The target is the tRNA threonylcarbamoyladenosine biosynthesis protein TsaE from Clostridia.

Target sequence: MMITVASPEEMEKLGGRIAAMLKPGDCVFLMGDLGVGKSVLARAIARALGVEGAMPSPSFTLMIPHSGRIPVNHFDLYRLEEYGEFLAAGLDESIADDAVSLIEWPEIMEDKPVPRIEVRIERTQNENMRAVNIEFYGMEESERAHFGN

Starting minibinder: PENVSLEERIEAIKIITQLAKEEVELDKLLQKVEENPGSEEFKGIEPADIEAKKHAKAKEARRLLKKYFPENLGELIVAPSPEAFEKAAKEALQ

Structure prediction before any mutation:
């Protein structure tokens, strides 16, 4: 499913729509090149799940847990080069059944969590717009229809 | 490797800690720029450029961490702050 987003305000609304589909144990992969807005969307999703306050994403810190209406574990895997490092850090255990996992830079993941939503943000010919591709894995048709409206 | 001196490891902690601190400050700047897209204060500052600088510092920190603390990599790569990293890395020298 392809969506266009033209502003931070529209990214915030998209975050709310994604959050409405999420249950404890669900995962969101956030993909895209430098500066496309992955962290903006991650924060939007987390806010819609009831997270308050500052939400830093320095890639030195691989995972930051947040309290919310649904707990949120925010991962940034940028500085990892291979899946073995993810496992050696014990991060697989932080993909918890009682939390939503938001994973930026997930490309090293080999054992991909299910259920998950994969979000890819790309630049377009219009520099003010982003193309957002959204794909659903391990989610029922009724759940996906809810996202549509 | 096994032949890395204590002095070299101490110096690596200093460098990695500084890189981590610089990454934290770049992340704060990035969020401010992202939250204020029309601001005169940030005119000419591109989010992609800030993120590239963050990436470079994170990559260098990881390279040094892997080189000088390979046996402690899992523990040290998850430190929640530059200060927590520095404390944990100094304890690993014991």
């Amino acid at each position: 499913m392809m969506i266009t987003v033209a502003s931070p305000e529209e990214m915030e609304k998209l975050g709310g729509r994604i959050a409405a589909m999420l249950k404890p144990g669900d995962c969101v992969f956030l993909m895209g090149d430098l500066g496309v807005g992955k962290s903006v969307l991650a924060r939007a999703i987390a806010r819609a799940l009831g997270v308050e306050g500052a939400m830093p994403s320095p890639s030195f810190t691989l995972m930051i847990p947040h309290s919310g209406r649904i707990p949120v574990n925010h991962f940034d895997l940028y500085r990892l080069e291979e899946y073995g490092e993810f496992l050696a850090a014990g991060l697989d255990e932080s993909i918890a059944d009682d939390a939503v996992s938001l994973i930026e830079w997930p490309e090293i993941m080999e054992d991909k969590p299910v259920p998950r939503i994969e979000v890819r943000i790309e630049r377009t010919q219009n520099e003010n717009m982003r193309a957002v591709n959204i794909e659903f894995y391990g989610m029922e048709e009724s759940e996906r229809a809810h996202f549509g409206n | 490797p096994e032949n890395v001196s204590l002095e070299e490891r101490i110096e690596a902690i200093k460098i990695i800690t500084q890189l981590a601190k610089e990454e934290v400050e770049l992340d704060k700047l990035l969020q401010k720029v992202e939250e204020n897209p029309g601001s005169e204060e940030f005119k000419g500052i591109e989010p992609a450029d800030i993120e590239a600088k963050k990436h470079a510092k994170a990559k260098e920190a990881r390279r040094l961490l892997k080189k000088y603390f390979p046996e402690n990599l899992g523990e040290l790569i998850v430190a929640p702050s530059p200060e927590a990293f520095e404390k944990a890395a100094k304890e690993a020298l014991q």

All structures and binding outcomes here are computational predictions, and none has been measured.

The first mutant, E34R/A58L/F85Y, was expected to be a much weaker binder than the starting design. E34, on the binder's first helix, had rested against target V40 and formed a salt bridge with target R43. Arginine kept the V40 contact but put a positive charge beside R43, a likely liability. The binder's L58 filled out against target S59, F60 and R79, and its Y85 lay on F60 as the phenylalanine had. Elsewhere, binder E51 lost its salt bridge to target K38. The charge reversal was the obvious suspect, though the edits were not separated.

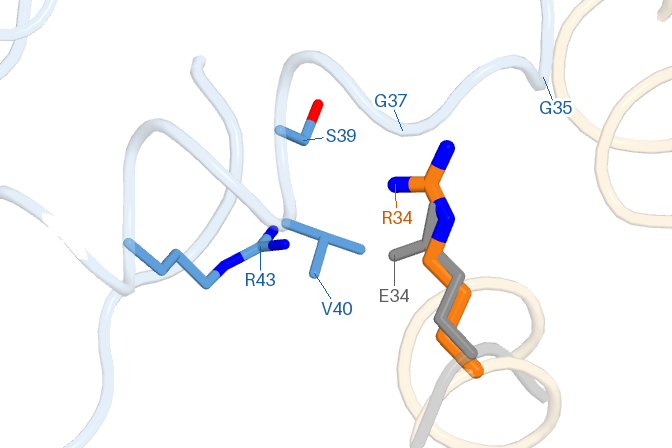
E34R near target V40 and R43, with the old side chain in gray, the new one in orange and target residues in blue. The close-ups each come from a single predicted structure, whose polar contacts are dashed; some don't hold up in repeat predictions, and the text doesn't count them.

E23R/R62V/L73Y came out as a weaker predicted binder. E23, on helix 1, had lain against target S59 and hydrogen bonded to the backbone of F60. Arginine bonded to the S59 backbone instead and brought its charge close to target R79. On helix 2, the binder's R62 had bonded to the R79 backbone and paired with target E81 and E85, and valine, short and nonpolar, could do neither. Y73 only grazed target E85, like the leucine before it.

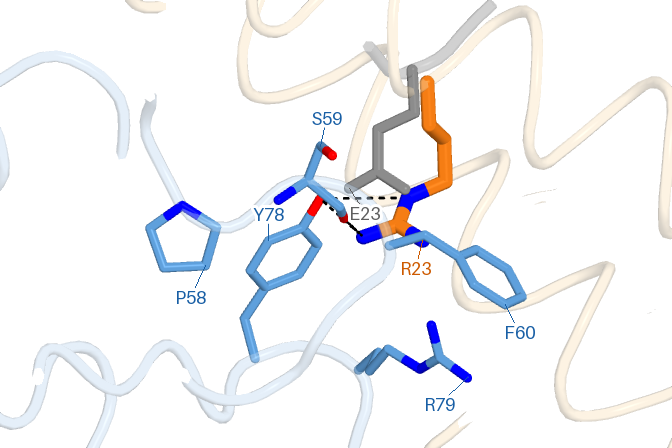
E23R with target S59, F60 and R79.

With V24A/E51R/I77V, the expectation was a far weaker binder. E51, on helix 2, had touched target L34, accepted a hydrogen bond from the G35 backbone and paired with K38. Arginine gave all that up and sat near the like charge of target R43. On helix 3, V77 kept the backbone hydrogen bond to target R79 but traded isoleucine's contacts with target L62 and A89 for L80 and E85. Binder position 24 made no lasting contact either way. The whole binder shifted, and its Q31 lost a hydrogen bond to the backbone of target M55.

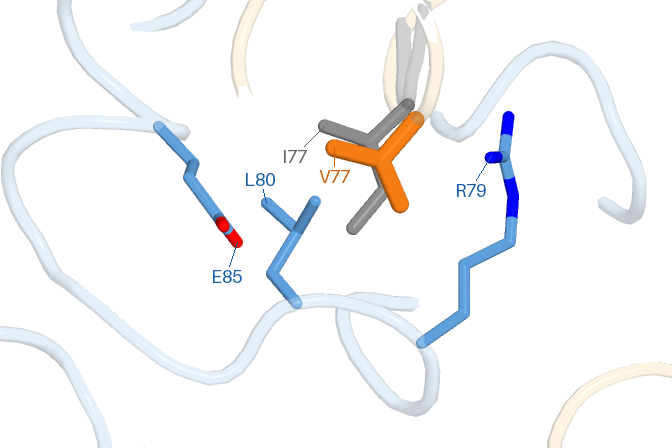
I77V with target R79, L80 and E85, the old binder superimposed on the new pose.

P80M made no real difference to predicted binding. This binder loop proline had a backbone hydrogen bond to target T61, whereas methionine only skimmed T61, M63, I64 and P65. Apparently that bond was dispensable, or the light new contacts offset it. The starting design remained the parent.

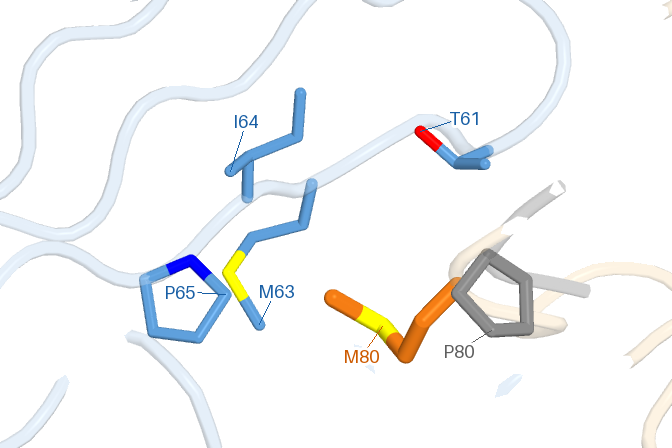
P80M beside target T61, M63, I64 and P65.

E23Y/E34Q/A48E was expected to bind more weakly than the parent. Y23 lay against target S59 and F60 but lacked the glutamate's hydrogen bond. Q34 still reached target V40, yet a neutral amide cannot form a salt bridge with R43. On helix 2, E48 exchanged alanine's contact with target L34 for a salt bridge to R123. The binder's Q31 and E51 also lost their links to target M55 and K38, and the new ion pair seemingly did not cover the losses.

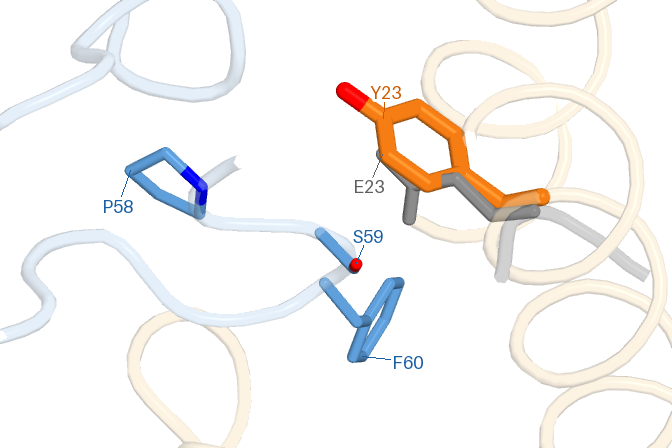
E23Y with target P58, S59 and F60.

A weaker binder was also the forecast for E51K/R62K/I77F. K51 lost the glutamate's bonds to target G35 and K38, as expected when a cation replaces an acid next to a backbone NH and a lysine. K62 held on to the target's R79 backbone and E85 but no longer paired with E81. F77 still met target L62 and A89, without the backbone bond to R79. Binder D27 and Q31 lost their hydrogen bonds to the target backbone too, so the disturbance spread beyond the edited sites.

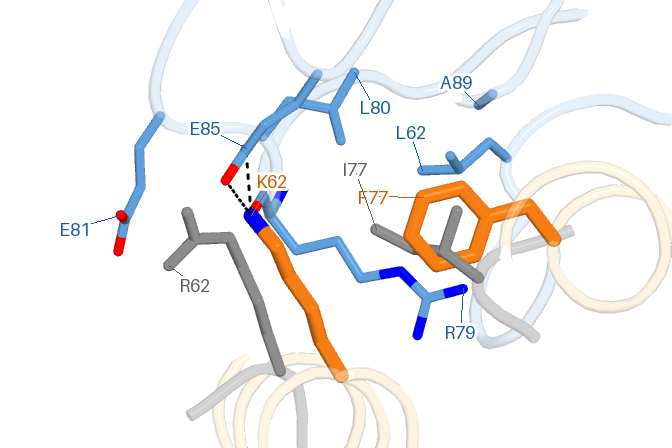
I77F and R62K among target L62, R79, L80, E81, E85 and A89.

A79L left the prediction essentially unchanged. The binder's loop alanine had only brushed target F60 and T61, and leucine only brushed T61. Extra hydrophobic bulk tends to pay when it is buried, and here it found little to lean on.

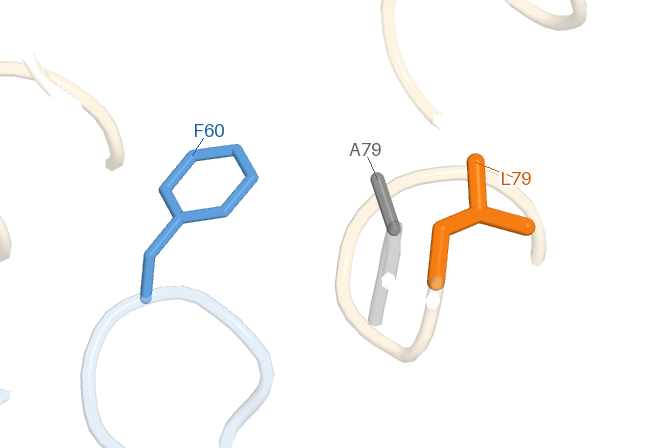
A79L near target F60.

K59R was expected to bind about as well as the parent. Both side chains reached from binder helix 2 to lie against target Y78. Each offers a long aliphatic stem and a positive tip, which probably made them interchangeable here.

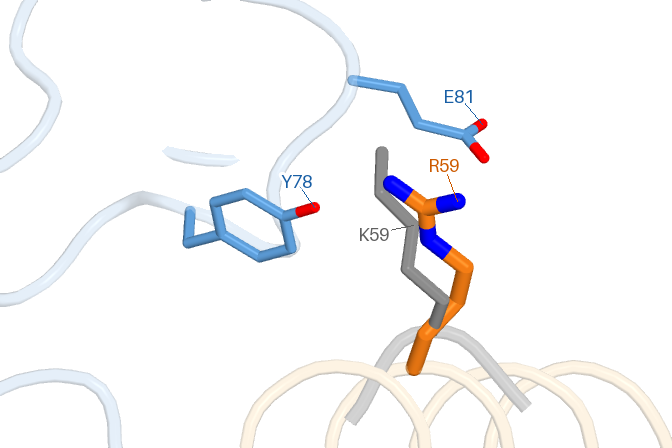
K59R with target Y78 and E81.

The mutant D27E/Q31K/A79I was predicted to be a weaker binder. On helix 1, D27 had hydrogen bonded to the backbone of target S57, and the longer glutamate touched S57 without making that bond. Q31 had rested on target R43 and bonded to the M55 backbone, while lysine made only glancing contact with target A54 and M55. The binder's I79 stayed peripheral, and its E51 again lost target K38. Bonds to a backbone demand the right reach and angle, which may be why even a conservative swap broke one.

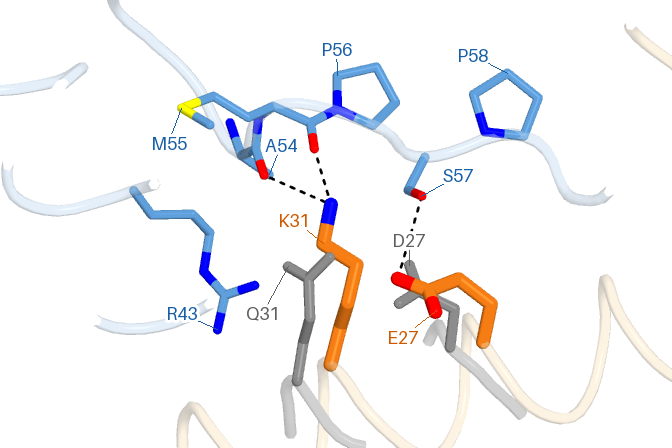
D27E and Q31K with target R43, A54, M55 and S57.

E23R/E34Y/V78Q was expected to be a far weaker binder. It could not be placed reliably on the target, so its contacts could not be read. The edits removed the helix 1 glutamates that had bonded to target F60 and R43, and made a valine near target L62, A89 and L91 polar. Any of these could have contributed.

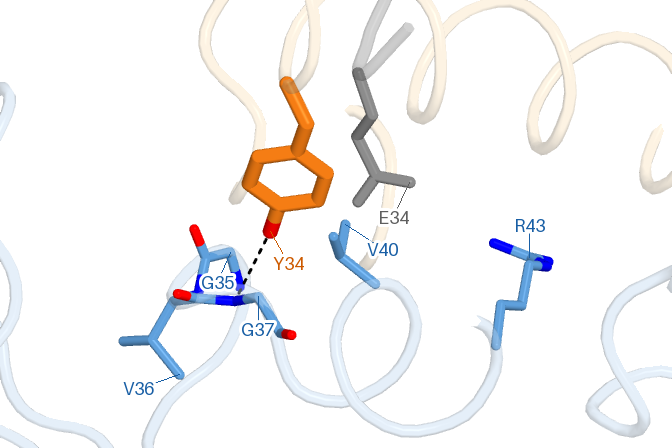
E34Y with target G35, V40 and R43.

E34M, on its own, gave a weaker predicted binder. Methionine preserved the contact with target V40 but could not pair with R43, and the binder's Q31 and E51 lost their bonds to target M55 and K38. This isolated position 34. Arginine, glutamine and methionine had all touched V40, so the glutamate's charge appeared to be what mattered.

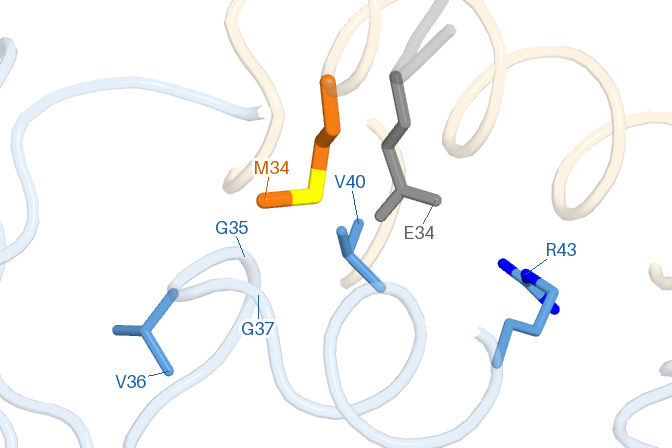
E34M with target G35, V40 and R43.

L73F was expected to be a stronger binder, and it became the parent. Leucine on helix 3 had hardly reached target E85, whereas the phenyl ring settled against it. Binder K59 also gained a hydrogen bond to the backbone of target Y78. The ring may have supplied useful extra contact area. Tyrosine here had only grazed E85, but it came with the loss of the binder's R62, so that was no clean comparison.

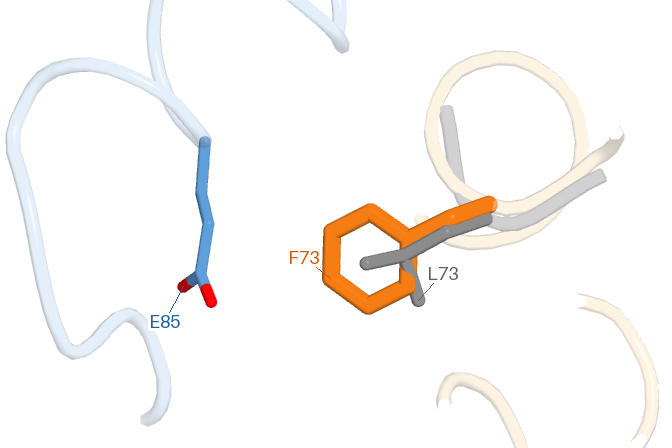
L73F beside target E85.

On the new parent, E51D had no appreciable effect on predicted binding. Aspartate kept the contact with target L34 and the hydrogen bond to the G35 backbone, though not the salt bridge to K38. Binder H55 gained a bond to target D76 and lost touch with W105, while binder K59 let go of target Y78 and E81. An acid at the G35 backbone thus seemed more important than the K38 pairing. The edit was not kept.

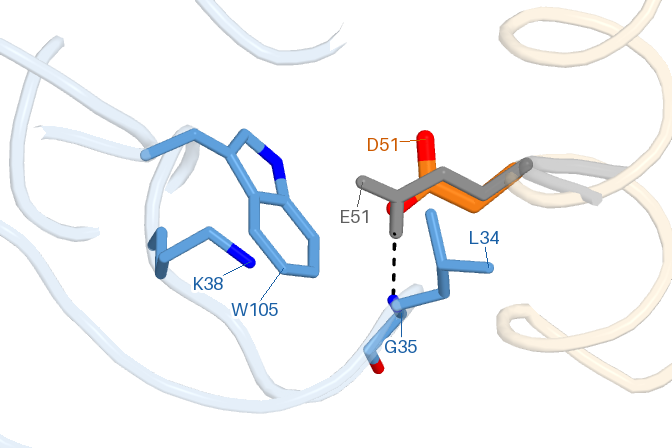
E51D with target L34, G35, K38 and W105.

For H55Y/A58L/R62H, all on helix 2, the prediction was a much stronger binder. H55 had sat among target L34, Y78 and W105. Tyrosine kept those contacts and hydrogen bonded to target D76 and W105, a good use of a longer ring with a hydroxyl that can both donate and accept. L58 extended alanine's contact with target R79 to S59 and F60. H62 gave up arginine's salt bridges but kept the bond to the R79 backbone, touched target L80 and hydrogen bonded to E85. Meanwhile binder K66 paired with target E81, and binder E23 bonded to target S59.

No single edit could claim the gain. A58L had made the same contacts in the first mutant, so it was evidently not enough to offset the edits that accompanied it there. All three were carried forward.

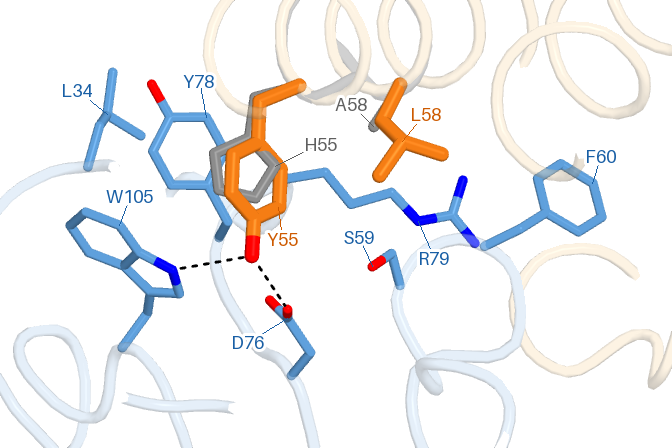
H55Y and A58L among target L34, S59, F60, D76, Y78, R79 and W105.

V24I/K54M/I77L was expected to be a stronger binder than that parent, and replaced it. L77 retained the contacts with target L62 and A89 and the backbone bond to R79, and added L80. Valine and phenylalanine had each surrendered part of that set, albeit in different company, which suggested that leucine fitted this hydrophobic patch best. Binder H62 also came to rest on target E81. The binder's I24 stayed off the target and its M54 only skimmed target S59, so the contacts did not reveal what those edits contributed.

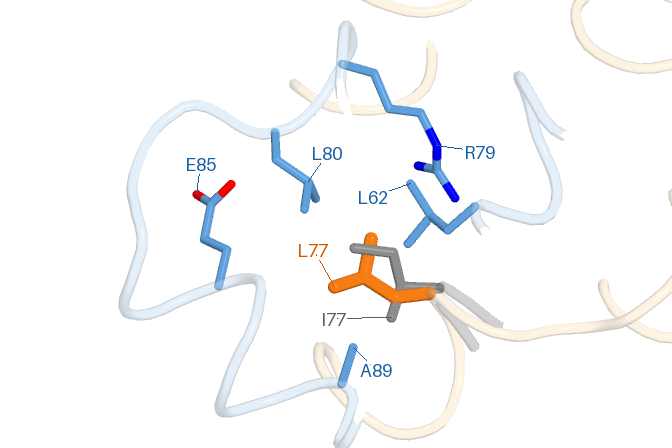
I77L with target L62, R79, L80 and A89.

Tried on this parent, E34M was again expected to be a weaker binder. Methionine touched target V40 and the salt bridge to R43 disappeared, this time with no other contact lost. That strengthened the case for the ion pair itself.

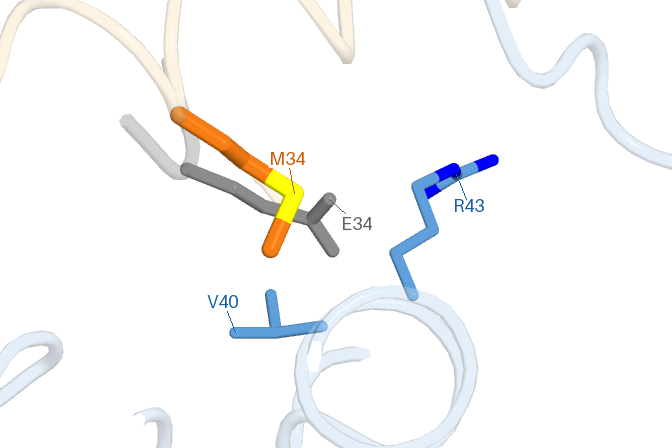
E34M between target V40 and R43.

The best design therefore carried V24I/K54M/H55Y/A58L/R62H/L73F/I77L. It was expected to be a much stronger binder than the start, with a confidently modelled interface.

Final sequence: PENVSLEERIEAIKIITQLAKEEIELDKLLQKVEENPGSEEFKGIEPADIEAKMYAKLKEAHRLLKKYFPENFGELLVAPSPEAFEKAAKEALQ

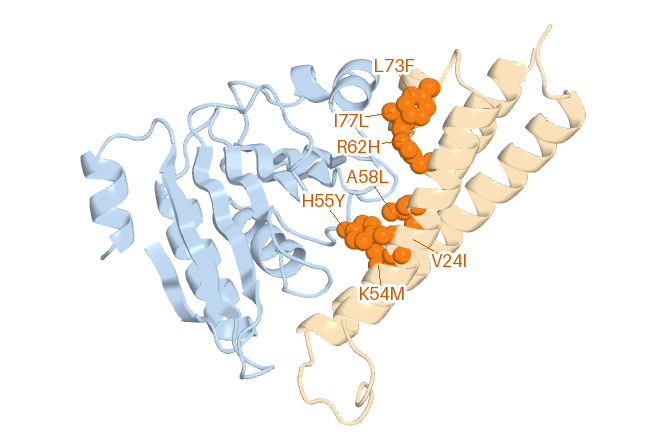
The final complex, with the target in pale blue, the binder in pale orange and side chains that differ from the start as orange spheres.

Against this target, the predictions favor a polar helix 1 with glutamate at binder position 34 facing target R43, the best isolated requirement. They also favor keeping binder E23, D27 and Q31 for hydrogen bonds to target S59, S57 and M55, although those positions changed only in combinations. Binder position 51 suits either acid at the target's G35 backbone.

The preferred helix 2 has tyrosine at 55 against target L34, D76, Y78 and W105, leucine at 58 over target S59, F60 and R79, and a hydrogen bond donor such as histidine at 62 for the target's R79 backbone and E85. These were favored as a set, with binder K66 pairing with target E81 and E85. On helix 3, the models favor phenylalanine at 73 against target E85 and leucine at 77 against target L62, L80 and A89, while binder A20 and F85 cover target F60.

The predictions argue against removing the charge at binder position 34, placing cations at 23, 31, 34 or 51 near the target's basic residues, and breaking helix 1's bonds to the target backbone. Larger side chains at binder loop positions 79 and 80, or arginine at 59, offered no predicted benefit.